Side-chain changes in a minibinder for a Vibrio DUF2787 protein

The target was a Vibrio protein containing a DUF2787 domain. Its sequence, possibly one domain of the full protein, was: MGSQLVTDKTVSLCFDESNVTVDLSCVPMAIFDLEISDGKRKRYLNLMFTVQTPTHLTQHVIDSQPRIETVLACHFYRHLKSYINYPPHLFYMEEILFHVSQSLYDLQVQWVDLKYIDINKSALMKNNR

The site lay mainly on beta strands, with helix and loop residues also contributing. The binder began as a helical miniprotein of 63 residues: NIDVDKFIEKFKREAEEAKNAEEVMELLKEAIEVRKRIADKEDGKKLYRAMYEVLFIAWRKSQ

This is the structural model for those sequences.
């Protein structure tokens, strides 16, 4: 036991093991019918994306949805008019991808891939669990 | 006119039969568009709950 480092010289502590053994998973994420507003008008956001993160953190990414919703609400408060005038295109999603990735930074997110976005006037659906 | 109960049954079945999470995500996109057309509040709630069940299926298939 005291010679573990000598027997296992490539394992110089957790950082070597972390670099070698960390598996990544793609976590599918969705936000349905999130109310967003710029103070003058309301819209409903539907967003689907995938998050690449170490496998042991996948549940924490899933549990981060309230943080993501808060960041998106703040983002759209400043920018909703832009999105309404220029309906989202995949290439214009970079700001959304950036905000989502920043909200997940402490979860070692490697990549965020936006799959679907829609901003709708109508509140035909209820956000009820 | 949409029969929401029949749509949900088909939606969940197709999600379980999907080959991978990407196919499930495509089904979810369709479900969002269907949900926009549902005026009845209780039917909307049913589909909303089903969409989260199917998102869980996508998560399972991504592992």
């Amino acid at each position: 036991m005291g010679s573990q480092l000598v027997t296992d010289k490539t394992v110089s502590l957790c950082f070597d093991e972390s670099n070698v053994t960390v598996d990544l998973s793609c976590v599918p994420m969705a936000i349905f019918d999130l109310e967003i507003s710029d103070g003058k008008r309301k819209r409903y956001l539907n967003l689907m994306f995938t998050v690449q993160t170490p496998t042991h953190l996948t549940q924490h990414v899933i549990d981060s949805q309230p943080r993501i919703e808060t960041v998106l609400a703040c983002h759209f408060y400043r920018h909703l008019k832009s999105y309404i005038n220029y309906p989202p295109h995949l290439f214009y999603m970079e700001e959304i991808l950036f905000h989502v990735s920043q909200s997940l930074y402490d979860l070692q997110v490697q990549w965020v891939d936006l799959k679907y976005i829609d901003i709708n006037k109508s509140a035909l659906m209820k956000n009820n669990r | 006119n949409i029969d929401v109960d029949k749509f949900i049954e088909k939606f969940k079945r197709e999600a379980e039969e999907a080959k991978n999470a990407e196919e499930v995500m495509e089904l979810l996109k369709e479900a969002i568009e269907v949900r926009k057309r549902i005026a009845d509040k209780e039917d909307g709630k049913k589909l909303y709950r089903a969409m989260y069940e199917v998102l869980f299926i996508a998560w399972r298939k991504s592992q």

The target's strands offered nonpolar Pro28, Ala30, Phe32 and Met48, together with Tyr116 and the charged Asp33, Lys115 and Asp118. The binder met them with its second and third helices. Binding was never measured, and every structure and outcome described here is a computed prediction. Each variant was made from the best design so far, called the incumbent, and all changes were in the binder.

The first variant, Tyr52Met, was disfavored by the calculation. In the binder's third helix, both tyrosine and methionine rested against target Phe32. The partner was unchanged, but an aromatic ring may suit it better than a flexible chain does.

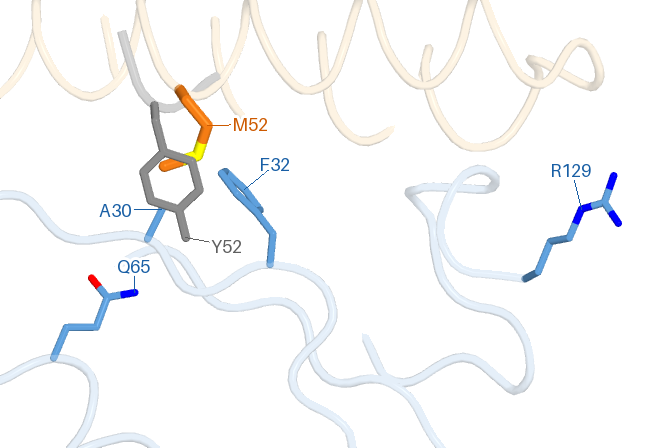
Tyr52Met, with the old side chain in gray, the new one in orange, and target Ala30, Phe32, Gln65 and Arg129 in blue. Here and below, any dashes link polar atoms that lie close in one sampled model; the discussion ignores those that don't recur across predictions.

Ile32Phe + Lys41Pro was more likely to bind, by the model, and became the incumbent. In the second helix, phenylalanine kept isoleucine's contacts with target Phe32, Met48 and Tyr116 and also reached Asn46. Binder Lys41 had only grazed target Lys126, whereas proline lay against Asn128. Elsewhere, binder Lys29 gained packing with target Lys115, and binder Met51 with target Met125. The larger ring plausibly covered the strands more fully, although either change could have supplied the gain.

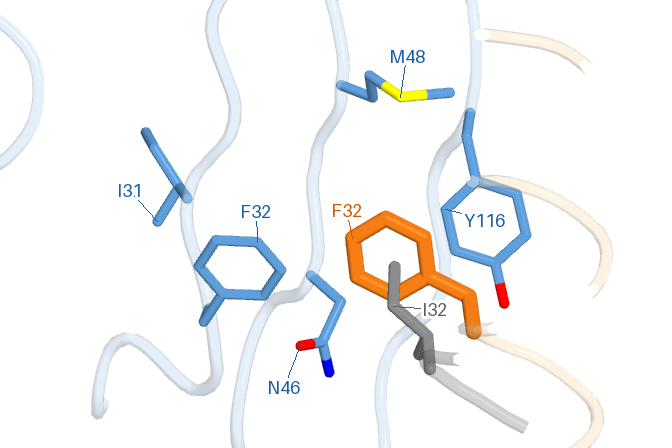
Ile32Phe beside target Ile31, Phe32, Asn46, Met48 and Tyr116.

Met51Leu + Leu55Met was strongly disfavored. In the incumbent's third helix, Met51 touched target Phe32 and Met125, while binder Leu55 covered target Pro28, Met29 and Ala30. The model could not place the variant reliably, so its new contacts were unknown. Since the exchange preserved nonpolar character, side-chain shape probably mattered at one or both positions.

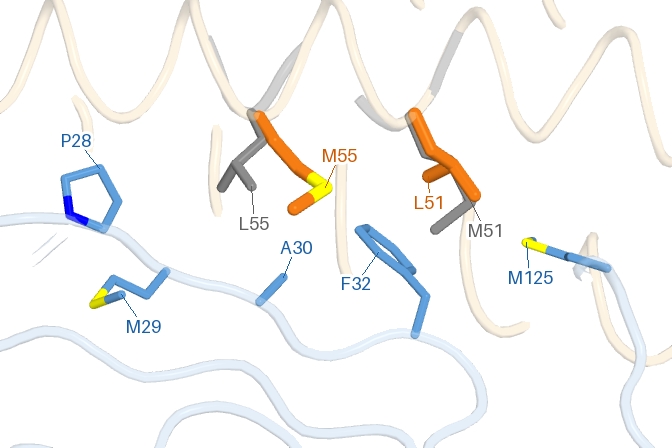
Met51Leu + Leu55Met superimposed on the earlier design's pose, near target Pro28, Met29, Ala30, Phe32 and Met125.

Glu22Trp + Lys45Tyr made binding far less likely, by the model. Binder Glu22 had formed a salt bridge with target Lys115, and binder Lys45 had leaned on target Asn128. No dependable complex emerged with aromatic rings in their places. Lost charge pairing and added bulk were both possible causes.

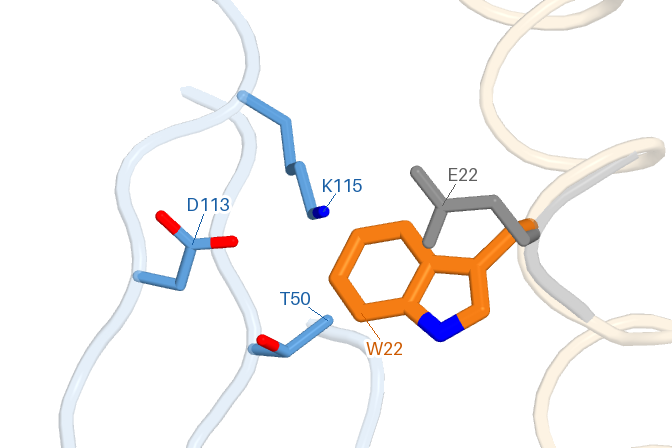
Glu22Trp overlaid on the earlier design's pose, with target Thr50, Asp113 and Lys115.

Met25Phe + Arg35Lys was heavily disfavored by the calculation. Both positions lay in the second helix, where methionine had spanned target Pro28 and Met48, and arginine had hydrogen-bonded to target Asn46 while touching Leu124 and Met125. Phenylalanine is stiffer than methionine, and lysine offers fewer hydrogen bonds than arginine, but the variant's placement was too uncertain to show which mattered.

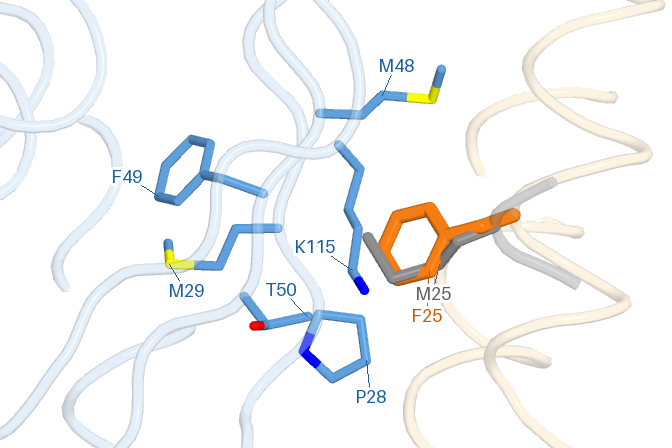
Met25Phe among target Pro28, Met48, Thr50 and Lys115.

With Met51Glu + Tyr52Ile, the design was predicted to be much less likely to bind. Both original side chains had contacted target Phe32, and the variant found no convincing position on the target. A carboxylate beside a nonpolar ring would be expected to be costly, and removing the tyrosine may have added to the loss.

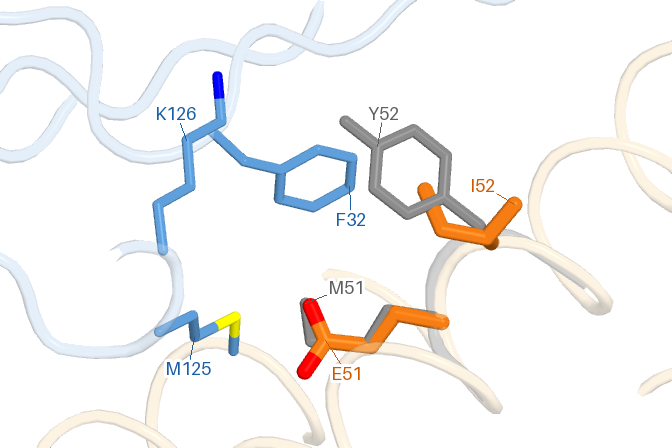
Met51Glu + Tyr52Ile set onto the earlier design's pose, beside target Phe32, Met125 and Lys126.

Leu55Phe + Ala58Val was sharply disfavored. Binder Leu55 and Ala58 had both fitted against target Pro28, and each replacement was larger. The model gave no trustworthy arrangement. Crowding around the proline was a reasonable inference, though valine also suits a helix less well than alanine.

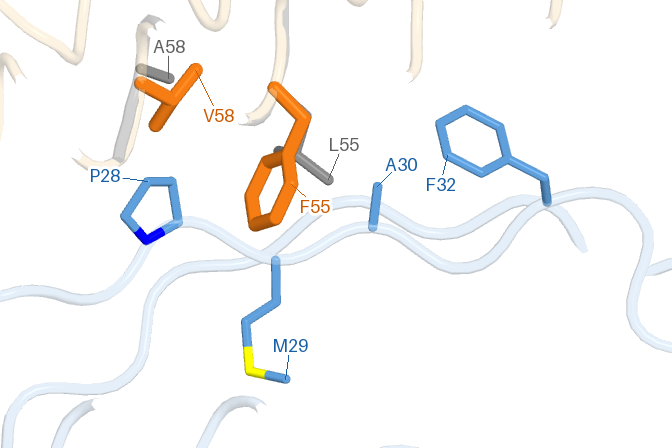
Leu55Phe + Ala58Val on the earlier design's pose, with target Pro28, Met29, Ala30 and Phe32.

Trp59Arg was strongly favored by the calculation and was carried forward. Near the end of the third helix, arginine retained tryptophan's packing against target Pro28 and Ile62 and added a hydrogen bond to the Pro28 backbone. Binder Glu33 also settled against target Tyr116. Arginine probably suited this spot because its hydrocarbon stem could pack while its polar tip satisfied a backbone carbonyl.

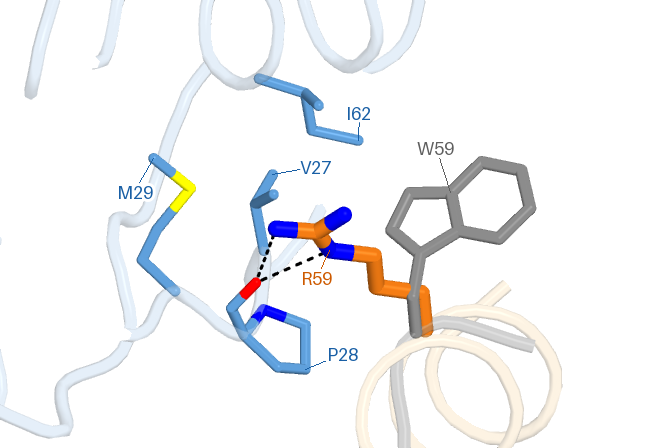
Trp59Arg next to target Val27, Pro28, Met29 and Ile62.

Glu22Asp + Phe32Val left predicted binding about the same, and the incumbent stayed. Aspartate preserved the salt bridge to target Lys115. Valine kept target Phe32, Met48 and Tyr116, trading Asn46 for Leu124. Binder Tyr48 gained contacts with target Asp33 and Leu124, including a hydrogen bond to the former, while packing was lost between binder Glu33 and target Tyr116 and between binder Lys36 and target Leu124. These gains and losses may have balanced.

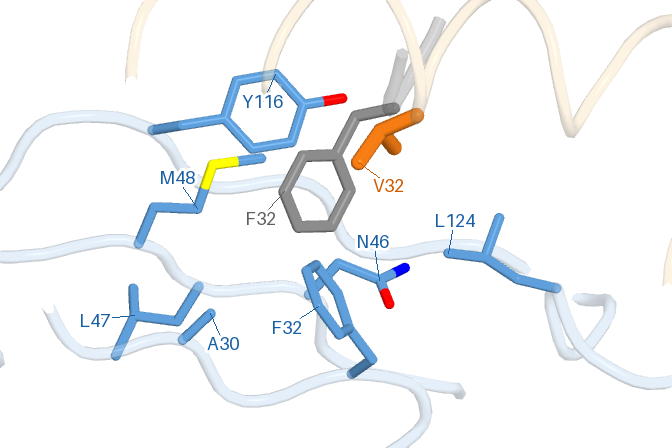
Phe32Val with target Phe32, Asn46, Met48, Tyr116 and Leu124.

Met25Phe + Ser62Ala was less likely to bind, by the model. Phenylalanine retained methionine's contacts with target Pro28, Met48 and Lys115 and added Thr50. Alanine stayed against target Pro28 but lacked serine's hydrogen bond to the Cys26 backbone, and binder Glu33 lost its packing with target Tyr116. Both variants containing Met25Phe had now fared poorly, which cast suspicion on the ring without isolating it.

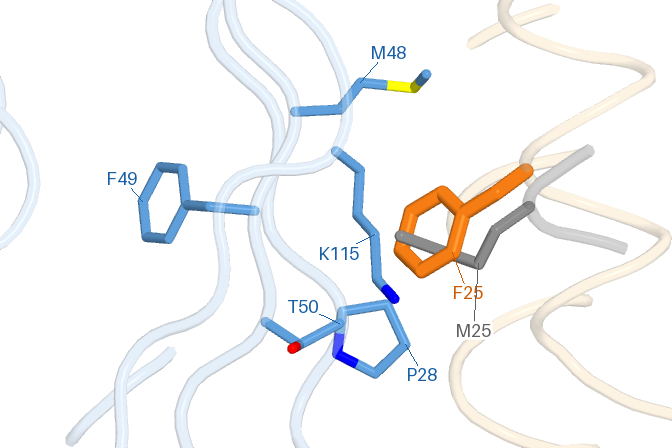
Met25Phe beside target Pro28, Met48, Phe49, Thr50 and Lys115.

Leu28Tyr + Arg59Ala was disfavored by a wide margin. Binder Leu28 had rested on target Met48, where tyrosine might be too large, and alanine could not reproduce arginine's reach or its hydrogen bond to target Pro28. The complex was not reliably modelled, and either change could have been responsible.

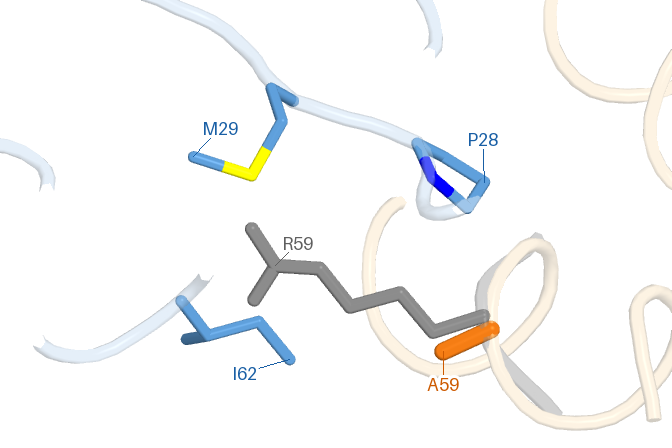
Arg59Ala superimposed on the earlier design's pose, near target Pro28, Met29 and Ile62.

Arg35Asn + Pro41Leu lowered the modelled likelihood of binding. Arginine had touched target Met125 in this incumbent, whereas the shorter asparagine touched Leu124. Proline by now had no consistent partner, and leucine reached target Lys126, while binder Lys36 lost target Leu124. These exchanges along the target's loop did not clearly explain the decline.

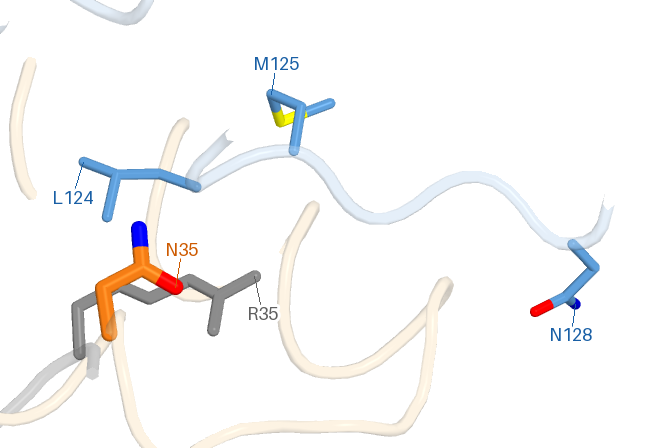
Arg35Asn near target Leu124, Met125 and Asn128.

Phe32Val alone was strongly disfavored by the calculation. Valine held on to target Met48 and Tyr116 but lost target Phe32 and Asn46, and a new hydrogen bond from binder Lys36 to target Tyr116 did not compensate. The same valine had been tolerated alongside Glu22Asp, when it still reached target Phe32 and binder Tyr48 made extra contacts. A small side chain here thus seemed to depend on how the surrounding interface settled, though why Glu22Asp should affect that was unclear.

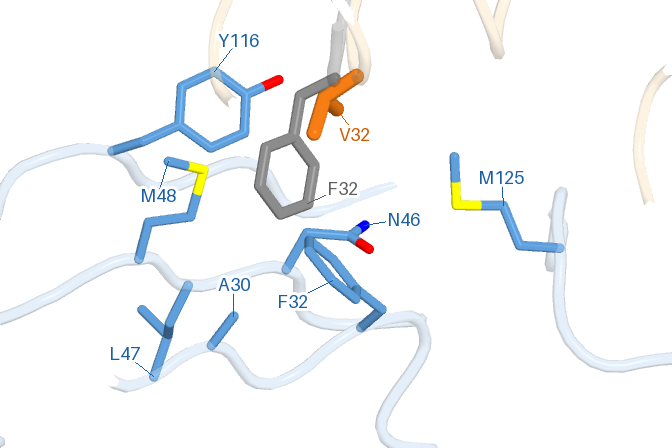
Phe32Val among target Phe32, Asn46, Met48, Tyr116 and Met125.

Leu28Val + Tyr52Trp was far less likely to bind, by the model. The changes shortened a side chain that had met target Met48 and enlarged one that had met target Phe32. A gap at the first or crowding at the second was plausible, but there was no secure placement against which to check either idea.

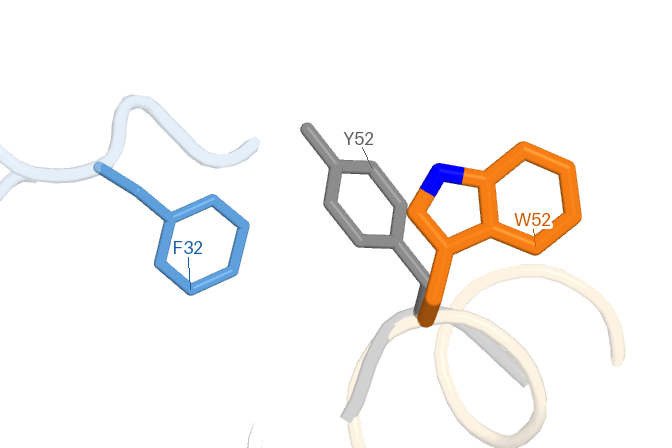
Tyr52Trp overlaid on the earlier design's pose, beside target Phe32.

Arg35Lys alone was neither favored nor disfavored, and was not retained. Lysine kept the contact with target Met125 and added a salt bridge to Asp33 and a hydrogen bond to Asn46, while binder Glu33 lost its packing with target Tyr116. New polar contacts may only repay the cost of displacing water. This tolerance also pointed toward Met25Phe as the problem in their earlier pairing, although the incumbent had since changed.

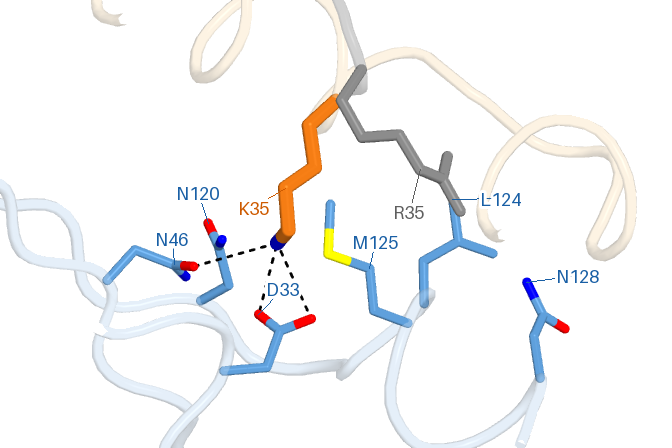
Arg35Lys with target Asp33, Asn46, Leu124 and Met125.

Phe56Gly + Ser62Ala was favored by the calculation and replaced the incumbent. Neither side of the change at position 56 showed a lasting contact with the target. Alanine again stayed against target Pro28 and gave up the hydrogen bond to the Cys26 backbone. Binder Met25 gained target Thr50, and binder Lys36 lost target Leu124. The contacts did not account well for the improvement, but the serine's hydrogen bond was evidently dispensable in this setting.

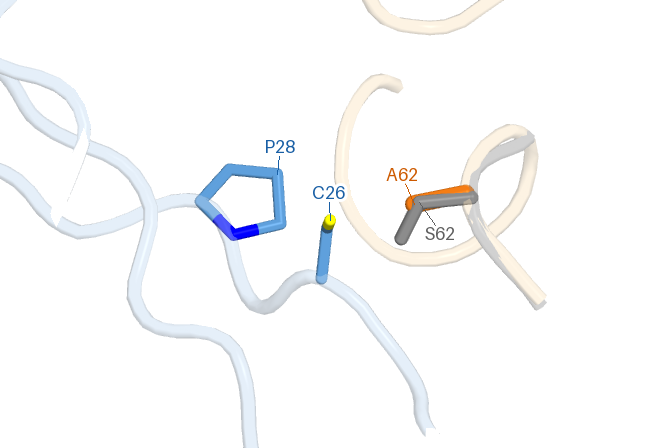
Ser62Ala beside target Cys26 and Pro28.

Phe32Lys + Leu55Val left the design much less likely to bind, by the model. Lysine introduced a charge where the binder's ring had lain among target Phe32, Asn46, Met48 and Tyr116, and valine shortened the side chain covering target Pro28, Met29 and Ala30. No credible binding arrangement was found, perhaps because both helices had lost nonpolar packing at once.

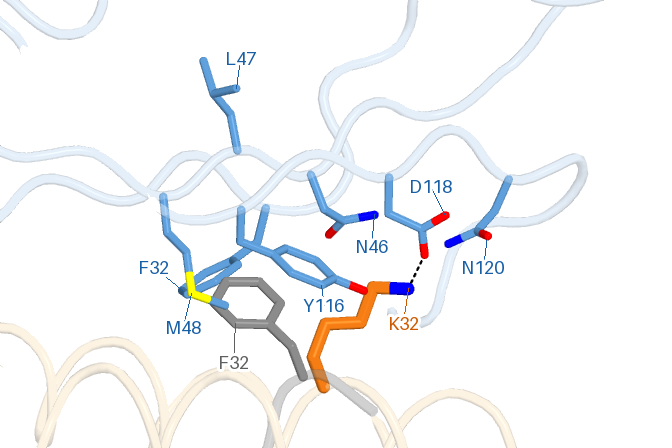
Phe32Lys near target Phe32, Asn46, Met48, Tyr116 and Asp118.

The best design overall carried Ile32Phe + Lys41Pro + Phe56Gly + Trp59Arg + Ser62Ala. It was strongly favored over the starting design, and its interface was predicted with confidence. Its sequence was: NIDVDKFIEKFKREAEEAKNAEEVMELLKEAFEVRKRIADPEDGKKLYRAMYEVLGIARRKAQ

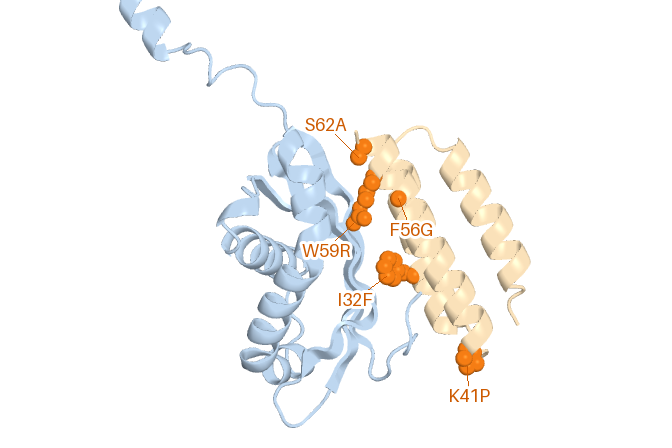
The whole final complex, with the target in pale blue, the binder in pale orange, and side chains that differ from the start as orange spheres.

Taken together, the predictions favored a binder that covered the target's nonpolar strand surface with closely fitted side chains. On the binder's second helix, this meant phenylalanine at 32, reaching target Phe32, Met48 and Tyr116, with methionine at 25 and leucine at 28 against target Met48. On the third helix, it meant Tyr48, Met51 and Tyr52 around target Phe32, and binder Leu55 and a small Ala58 against target Pro28. The clearest single gain came from arginine at 59, which combined packing with a hydrogen bond to the target's backbone. Polar partners completed the final interface: binder Glu33 with target Tyr116, binder Lys36 with target Asp118, and binder Arg35, where lysine served about as well, with target Asp33 and Asn46.

The predictions argued against methionine at binder position 52 and against valine at 32 as a lone change. With less certainty, because the changes came in pairs, they also argued against charge at 32 or 51, aromatic rings at 22, 25 or 45, reshaped side chains at 28, 55 or 58, and alanine at 59. Added contacts at the margins were no guarantee of improvement, and the favored designs all preserved the packing around target Pro28, Phe32 and Met48.